# Editing a nanobody against DNA polymerase III subunit psi

The target is bacterial DNA polymerase III subunit psi.

Target sequence: MNKYLHAMGIELWRSRQDSPSQVPFMLLVPDADERVLQHPLVLKVLALLGLEAGQCSVGNRPVAGQEVIWNMFPEPVEGAWLHSSQPAQLMSGSEGKRALWQQIWHRLEAK

Starting nanobody, numbered sequentially along the chain: QWQLVESGGGLVQAGGSLRLSCTASGFTLIDAFVGWYRQTAGNEREWVAFISMDGITNYADSVKGRFTISRDNAKNTVYLQMNSLKPEDTAVYYCAAVDVIDGRRVDYWGQGTPVTVSS

Predicted starting complex, target first:
Amino acid sequence: MNKYLHAMGIELWRSRQDSPSQVPFMLLVPDADERVLQHPLVLKVLALLGLEAGQCSVGNRPVAGQEVIWNMFPEPVEGAWLHSSQPAQLMSGSEGKRALWQQIWHRLEAK
Amino acid sequence: QWQLVESGGGLVQAGGSLRLSCTASGFTLIDAFVGWYRQTAGNEREWVAFISMDGITNYADSVKGRFTISRDNAKNTVYLQMNSLKPEDTAVYYCAAVDVIDGRRVDYWGQGTPVTVSS
């Protein structure tokens, strides 16, 4: 009796470990490295959108209940606000930044 | 107090050229994202061009190849060179700057400079 109750409790504990409700927004990043939220380019873009890093999580797949604001995968994600390569690739050339800036400027026009 | 002031507008014949200037005082454009808009009577403002803080430019399809945006950070000024002007380019041209200060977006607008292109 007690053996099954403890096992059930432990399994329930593990299933609640990944609560998606901590923050409303998400960045999709291939390596899921949360240090992307410290990158100066990323912080500037978030501020232009009226967001703070603390409102965002980083992951490699969409999570129900979070709005994907920035997709850094090659494949498009429906409903994502922005689509680009990762910051390292953006810093190495201008074409990716031009496409990113166009998307940002469009959203600034929409207010 | 800050100011963002457009200049260089006026009357020009179709096929002609004008250079608009957008100069800031009381703040710097060096880290700003700067754009040009235009507006005809009774219509919403139309985006024309932008230049990022690192000099990356983009243009509306209607002006691509004819207009060039540039910045001179030493003069705290952004330019719009308008070549091969058409009567449909007739509008009031507005400069706008967007920066991030203390982690927050700040927007600046000019009062506009009128451009008339006669046929």
């Amino acid at each position: 009796m007690n053996k099954y109750l403890h096992a059930m409790g432990i399994e329930l504990w593990r299933s609640r470990q990944d609560s998606p409700s901590q923050v409303p927004f998400m960045l999709l990043v291939p390596d899921a490295d949360e240090r992307v939220l410290q990158h100066p380019l990323v912080l500037k873009v978030l501020a232009l959108l009226g967001l703070e890093a603390g409102q965002c999580s980083v992951g490699n797949r969409p999570v129900a209940g979070q709005e994907v604001i920035w997709n850094m995968f090659p494949e498009p994600v429906e409903g994502a606000w922005l689509h680009s390569s990762q910051p390292a690739q953006l810093m190495s050339g201008s074409e990716g930044k031009r496409a990113l800036w166009q998307q940002i400027w469009h959203r600034l026009e929409a207010k | 107090q800050w100011q963002l002031v457009e200049s260089g507008g006026g009357l020009v014949q179709a096929g002609g050229s004008l250079r608009l200037s957008c100069t800031a005082s009381g703040f710097t454009l060096i880290d700003a994202f700067v754009g040009w808009y235009r507006q005809t009577a009774g219509n919403e403002r139309e985006w024309v061009a932008f230049i990022s803080m690192d000099g990356i430019t983009n243009y509306a399809d209607s002006v691509k190849g004819r207009f060039t945006i540039s910045r001179d950070n030493a003069k705290n000024t952004v330019y719009l060179q308008m070549n091969s002007l058409k009567p449909e380019d007739t509008a009031v041209y507005y400069c706008a700057a967007v920066d991030v200060i203390d982690g927050r977006r700040v927007d600046y607008w000019g009062q506009g400079t009128p451009v008339t292109v006669s046929s």

All structures and binding effects here are model predictions, so experiments might show something different.

## Design 1: serine in place of Asp31

Following the edit to serine in place of Asp31, the binder is predicted to bind more strongly. This CDR1 residue makes a backbone hydrogen bond to target Lys44 both before and after, while binder Val100 loses its contact with that lysine. The contacts do not explain the gain, but they suggest that a negative charge is unnecessary here. This design becomes the parent, the best so far and the basis for further edits.

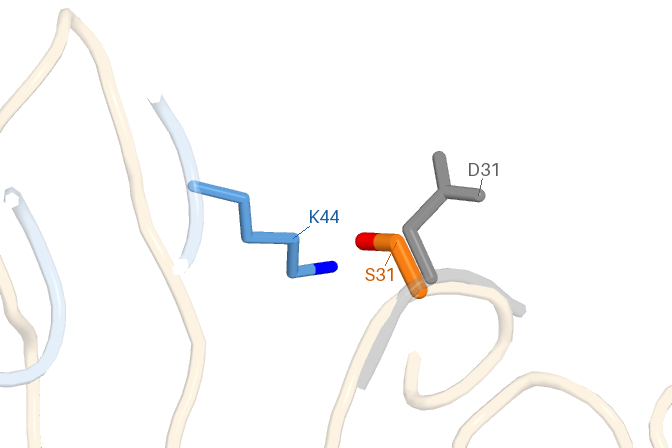
Serine (orange) in place of binder Asp31 (gray), with target Lys44 (blue). Each close-up shows one of several predicted models, with close polar atoms joined by dashes; the discussion ignores those that don't recur across predictions.

## Design 2: valine in place of Ile56

All told, the variant with valine in place of Ile56 is predicted to bind more weakly than the parent. The isoleucine, in CDR2, lies against target Ser94, Lys97, Arg98 and Trp101. Valine, one carbon shorter, reaches only Arg98 and Trp101, and binder Asn58 also loses its hydrogen bond to the Arg98 backbone. The smaller side chain probably covers too little of this helix. Ile56 stays.

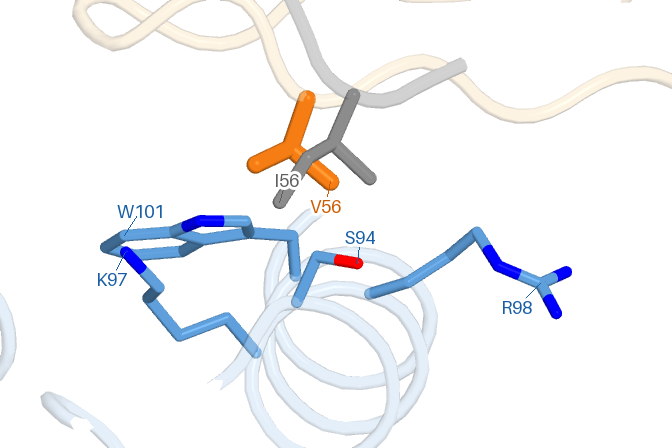
Valine in place of binder Ile56, with target Ser94, Lys97, Arg98 and Trp101.

## Design 3: alanine in place of Ser52

With alanine in place of Ser52, the binder outperforms the parent in predicted binding. Either residue at this CDR2 position touches target Trp101. Once the hydroxyl is gone, binder Asp54 gains packing and a hydrogen bond with the same tryptophan, although binder Met53 leaves target Lys44. A small nonpolar group may suit the indole ring better and let Asp54 settle beside it. Ala52 is carried forward.

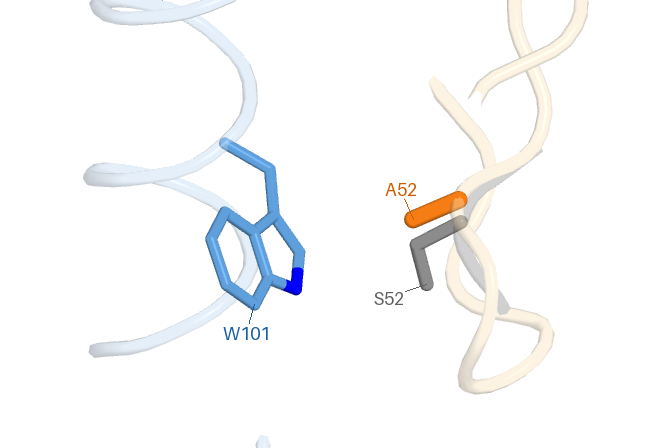
Alanine in place of binder Ser52, with target Trp101.

## Design 4: serine in place of Ile56

For this binder, serine in place of Ile56 hinders predicted binding. Of the target residues that isoleucine covers, serine touches only Arg98. The salt bridge from binder Asp54 to target Lys97 also goes, as does the contact between binder Trp109 and target Lys111. Lysine and arginine have long hydrocarbon stems, which a short polar side chain probably shields poorly. The parent is unchanged.

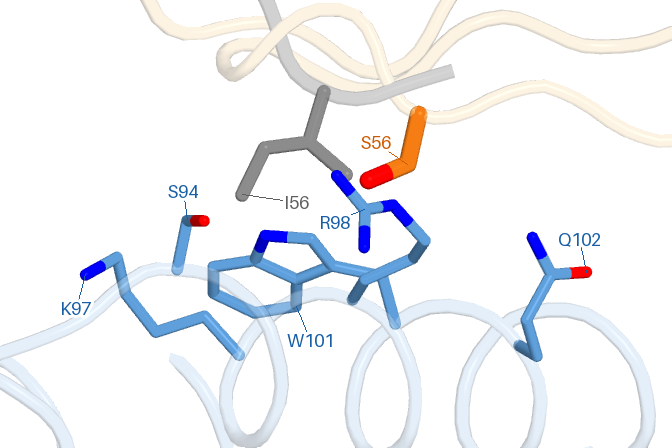
Serine in place of binder Ile56, with target Ser94, Lys97, Arg98, Trp101 and Gln102.

## Design 5: valine in place of Ala52

Should valine be adopted in place of Ala52, the target is expected to be held more weakly. Valine still meets target Trp101, and binder Met53 regains target Lys44, but binder Asp54 no longer rests against the tryptophan. Since alanine ranks above both serine and valine, the position seems to need a side chain that is small as well as nonpolar. Ala52 remains.

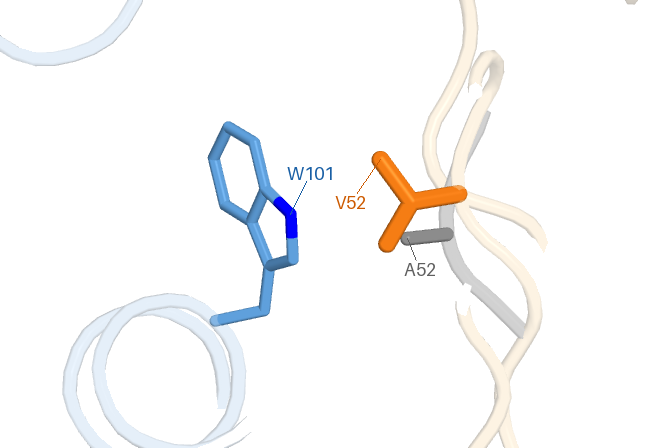
Valine in place of binder Ala52, with target Trp101.

## Design 6: glutamine in place of Gly35

Following the edit to glutamine in place of Gly35, predicted binding is weaker. The CDR1 glycine only grazes target Trp105, whereas glutamine lies against the ring and hydrogen-bonds to it. However, binder Tyr37 loses its packing on that ring, and binder Ser31 and Phe33 lose their links to target Lys44 and Leu48, which binder Met53 now touches. The new side chain apparently displaces more than it supplies. Gly35 is kept.

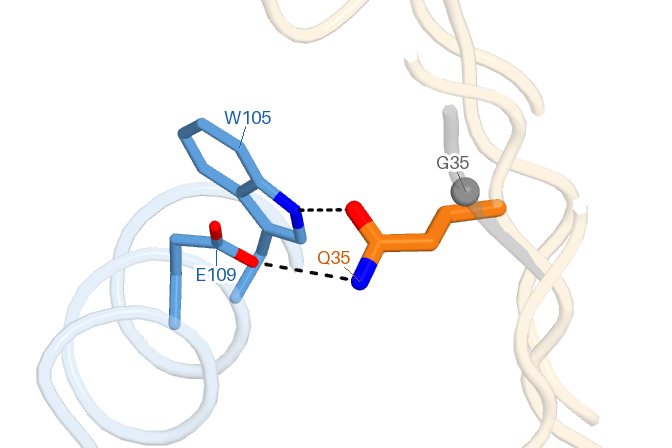
Glutamine in place of binder Gly35, with target Trp105 and Glu109.

## Design 7: glutamate in place of Arg105

All told, the variant with glutamate in place of binder Arg105 is predicted to bind far more weakly. In the parent, this CDR3 arginine leans on target Leu108. The variant cannot be placed reliably on the target, so there are no new contacts to interpret. Charge reversal is a plausible cause, perhaps through repulsion from nearby target Glu109. The edit is dropped.

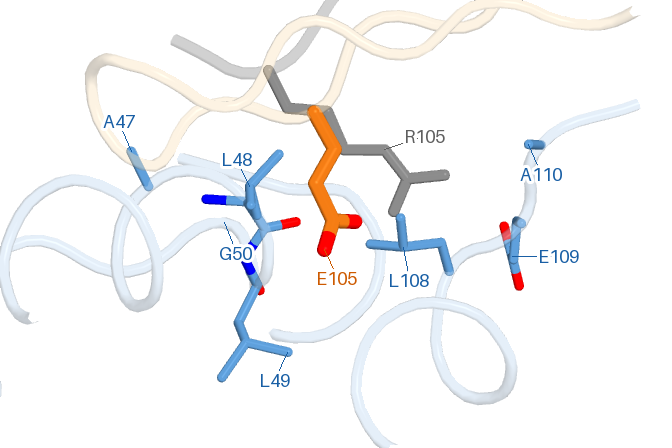
Glutamate in place of binder Arg105, laid onto the parent's pose, with target residues including Ala47, Leu48, Leu108 and Glu109.

## Design 8: leucine in place of Phe33

With leucine in place of Phe33, the binder is predicted to outperform the parent. Leucine keeps this CDR1 position in touch with target Leu48, Trp101 and Trp105. Elsewhere, binder Tyr37 gains a hydrogen bond and packing with target Glu109, while binder Asn58 loses its hydrogen bond to target Gln102 and binder Trp109 leaves target Lys111. A less bulky hydrophobic residue may let the surfaces seat better around the tryptophans. Leu33 joins the parent.

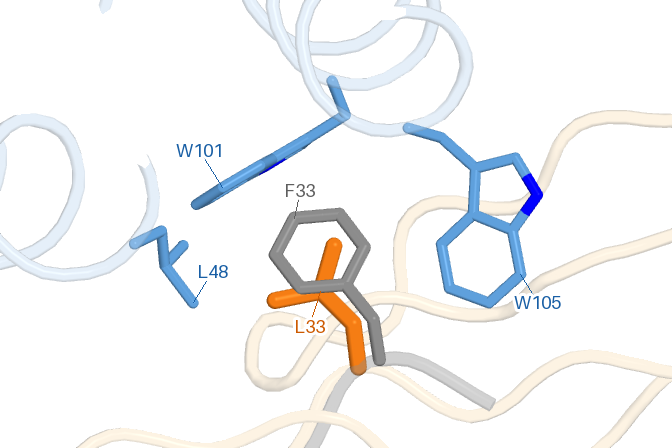
Leucine in place of binder Phe33, with target Leu48, Trp101 and Trp105.

## Design 9: tyrosine in place of Ile56

For this binder, tyrosine in place of Ile56 greatly hinders predicted binding. Tyrosine keeps target Arg98 and Trp101 but gives up Ser94 and Lys97. The disturbance spreads: binder Leu33 parts from target Trp101, and hydrogen bonds vanish between binder Tyr37 and target Trp105, and between binder Thr57 and target Arg98. The large ring probably shifts the binder on the helix. Ile56 is retained.

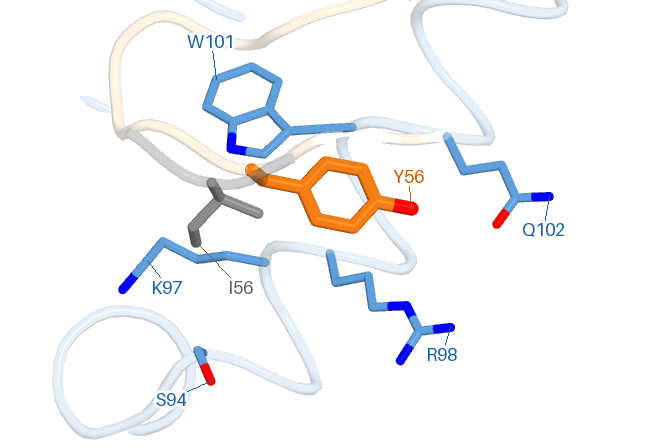
Tyrosine in place of binder Ile56, with target Ser94, Lys97, Arg98, Trp101 and Gln102.

## Design 10: tyrosine in place of Gly35

Should tyrosine be adopted in place of Gly35, the predicted hold on the target will be far weaker. The new ring reaches target Trp105, but binder Tyr37 loses its packing there and its hydrogen bonds to both Trp105 and Glu109. As with glutamine, an added side chain seems to compete with Tyr37, which suggests that glycine is useful for the room it leaves. Gly35 stays.

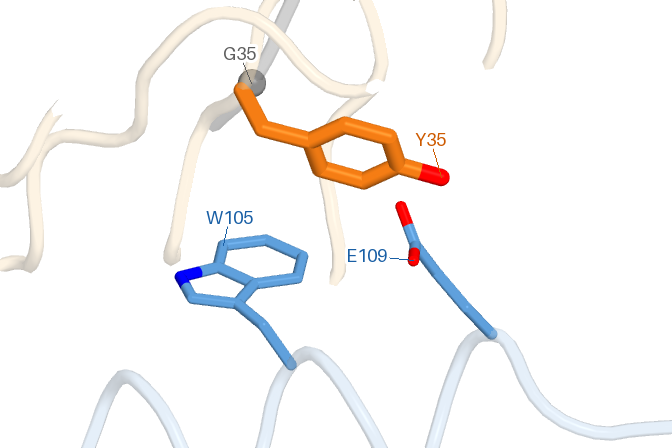
Tyrosine in place of binder Gly35, with target Trp105 and Glu109.

## Design 11: tryptophan in place of Asp54

Following the edit to tryptophan in place of Asp54, the binder is predicted to bind far more weakly. The CDR2 aspartate hydrogen-bonds to target Trp101. Tryptophan gives up that bond and lies against target Leu41, Met91 and Lys97. The added nonpolar contact apparently cannot replace a compact hydrogen-bond acceptor, whose negative charge may also suit the nearby lysine. The parent keeps Asp54.

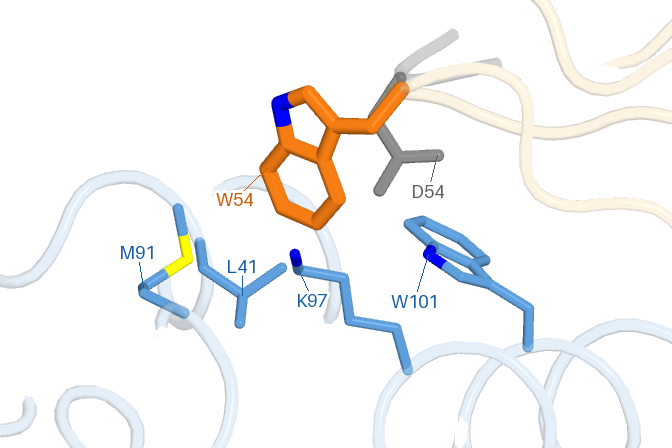
Tryptophan in place of binder Asp54, with target Leu41, Met91, Lys97 and Trp101.

## Design 12: aspartate in place of Arg105

All told, the variant with aspartate in place of binder Arg105 has much weaker computed binding. In the current parent, arginine lies along target Leu108 and hydrogen-bonds to its backbone. Aspartate makes no lasting contact with the target, and binder Leu33 also loses target Trp101. Both acidic replacements fare badly, suggesting a need for arginine's reach, positive charge or hydrogen-bond donors. Arg105 remains.

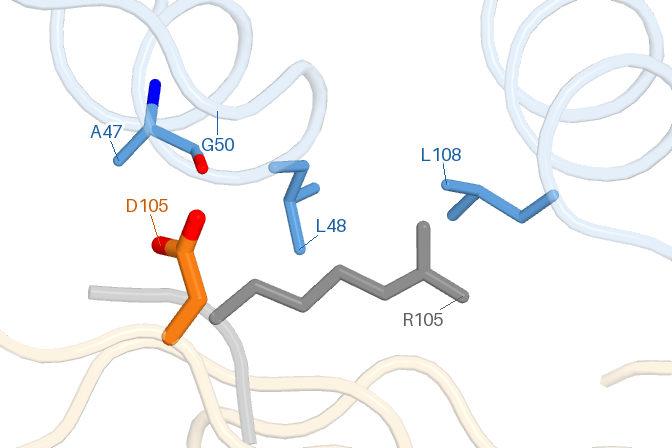
Aspartate in place of binder Arg105, with target Ala47, Leu48, Gly50 and Leu108.

## Design 13: valine in place of Leu33

With valine in place of Leu33, the binder underperforms the parent in predicted binding. Valine still touches target Trp101 and Trp105 but falls short of Leu48. Binder Asn58 regains its hydrogen bond to target Gln102 without rescuing the design. Leucine ranks above both a larger and a smaller hydrophobic residue, so an intermediate size probably fits best. Leu33 is kept.

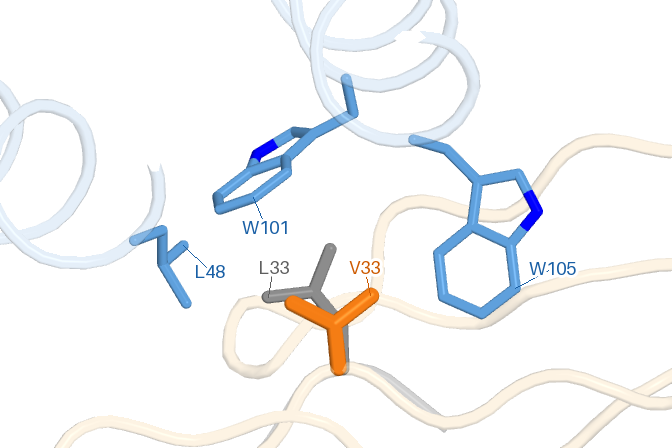
Valine in place of binder Leu33, with target Leu48, Trp101 and Trp105.

## Design 14: proline in place of Thr57

For this binder, proline in place of Thr57 helps predicted binding. The CDR2 threonine makes a backbone hydrogen bond to target Arg98, which proline hardly touches. Binder Trp47 gains contact with target His106, while binder Ile56 loses target Trp101. These exchanges do not clearly explain the gain. Proline restricts backbone motion and may hold the loop in a favorable shape. Pro57 is carried forward.

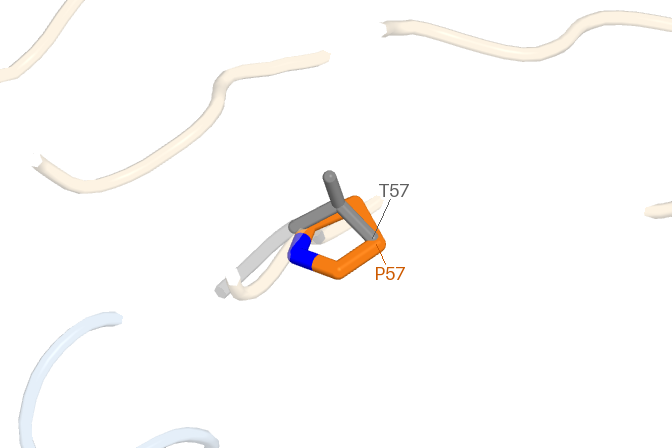
Proline in place of binder Thr57, with no target residue near enough to draw.

## Design 15: glutamate in place of Asn58

Should glutamate be adopted in place of Asn58, the target is expected to be held far more weakly. The CDR2 asparagine hydrogen-bonds to both the backbone and side chain of target Arg98 and touches Gln102. Glutamate contacts both residues and forms a salt bridge with Arg98, but the backbone bond goes, and binder Trp47 leaves target His106. An amide can donate a hydrogen bond where a carboxylate cannot, which may matter more here than pairing charges. Asn58 stays.

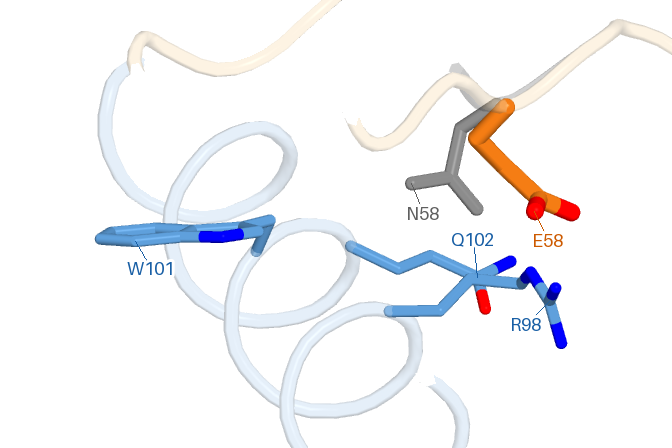
Glutamate in place of binder Asn58, with target Arg98, Trp101 and Gln102.

## Design 16: valine in place of Met53

Following the edit to valine in place of Met53, modelled binding is weaker. Both side chains at this CDR2 position touch target Trp101 and no other contact changes, so the contacts leave the result unexplained. Long, flexible methionine may simply mold to the ring better than short, branched valine. Met53 is retained.

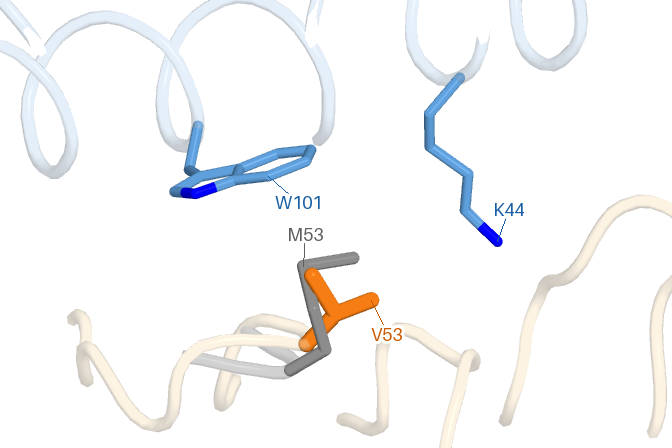
Valine in place of binder Met53, with target Lys44 and Trp101.

## Design 17: valine in place of Pro57

All told, the variant with valine in place of Pro57 is predicted to bind far more weakly. Valine restores this position's backbone hydrogen bond to target Arg98, and binder Ile56 regains target Trp101. Binder Asn58, however, trades its bond to the Arg98 backbone for one to target Gln102. Threonine and valine both bond to Arg98 yet rank below proline, consistent with loop shape mattering more. Pro57 remains.

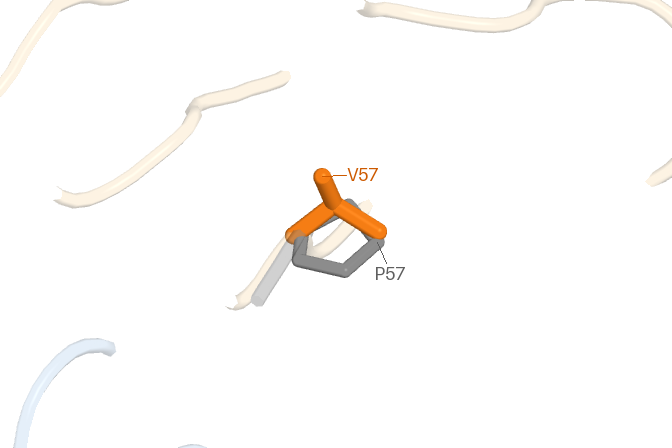
Valine in place of binder Pro57, with no target residue near enough to draw.

## Design 18: histidine in place of Ile56

With histidine in place of Ile56, the binder falls far below the parent in predicted binding. Histidine keeps target Ser94 and Arg98 but misses Lys97. Binder Asp54 also loses its packing against target Trp101, and binder Asn58 its bond to the Arg98 backbone. Every replacement tried here loses Lys97, suggesting that isoleucine's shape is particularly suited to this patch. The edit is dropped.

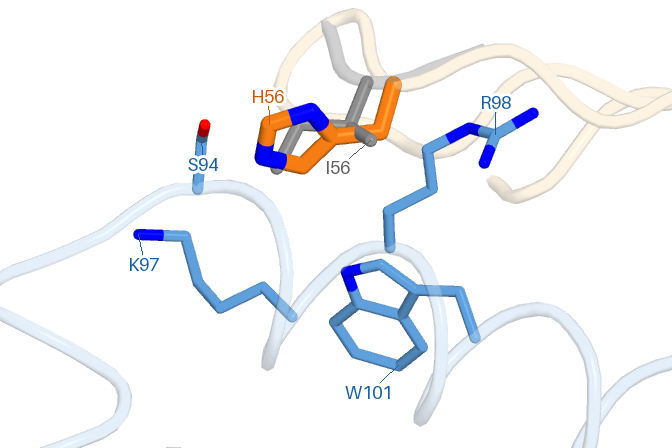
Histidine in place of binder Ile56, with target Ser94, Lys97, Arg98 and Trp101.

## The resulting nanobody

The best of the series is design 14, which carries serine in place of Asp31, leucine in place of Phe33, alanine in place of Ser52 and proline in place of Thr57. It is predicted to bind far better than the starting nanobody, and its interface is modelled with confidence.

Final sequence: QWQLVESGGGLVQAGGSLRLSCTASGFTLISALVGWYRQTAGNEREWVAFIAMDGIPNYADSVKGRFTISRDNAKNTVYLQMNSLKPEDTAVYYCAAVDVIDGRRVDYWGQGTPVTVSS

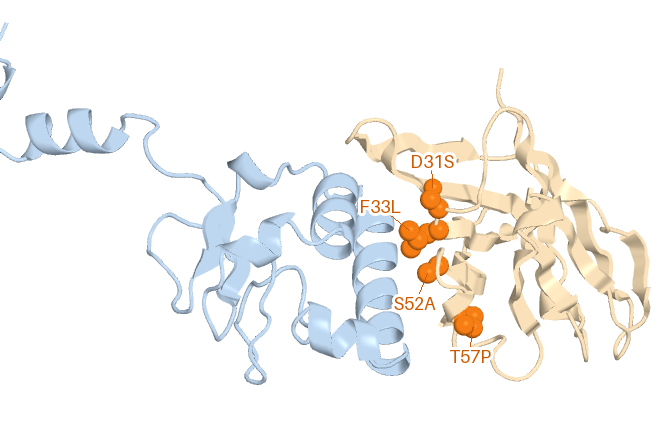
The whole final complex, with the target pale blue, the binder pale orange and the side chains that differ from the start as orange spheres.

## What this target wants from a binder

The predictions favor a binder that fits closely around Trp101 and Trp105 on the target's helical surface. Binder Leu33 and Phe50 touch both rings. Binder Ala52, Met53 and Asp54 surround Trp101, while framework residues Tyr37 and Trp47 join CDR3 Val98 against Trp105. Among the residues tried, the preference is for a medium hydrophobic side chain at 33, a tiny nonpolar one at 52, flexible methionine at 53 and a compact hydrogen-bond acceptor at 54. Glycine at 35 appears to leave room for Tyr37, which also bonds to target Glu109.

Around target Lys97 and Arg98, the predictions favor isoleucine at binder position 56, proline at 57 and asparagine's amide at 58. Beside target Leu108, they favor arginine at binder position 105. Near target Lys44, serine is preferred to aspartate at 31. Binder Asp99 forms a salt bridge with that lysine and binder Val100 covers target Ala47 and Leu48, though neither position is varied here.

The predictions disfavor added bulk at binder positions 35, 52 and 54, shortening at 33 to valine, smaller or aromatic residues at 56, and acidic residues at 58 and 105. On this surface, a new contact often fails to pay when it displaces one that already fits.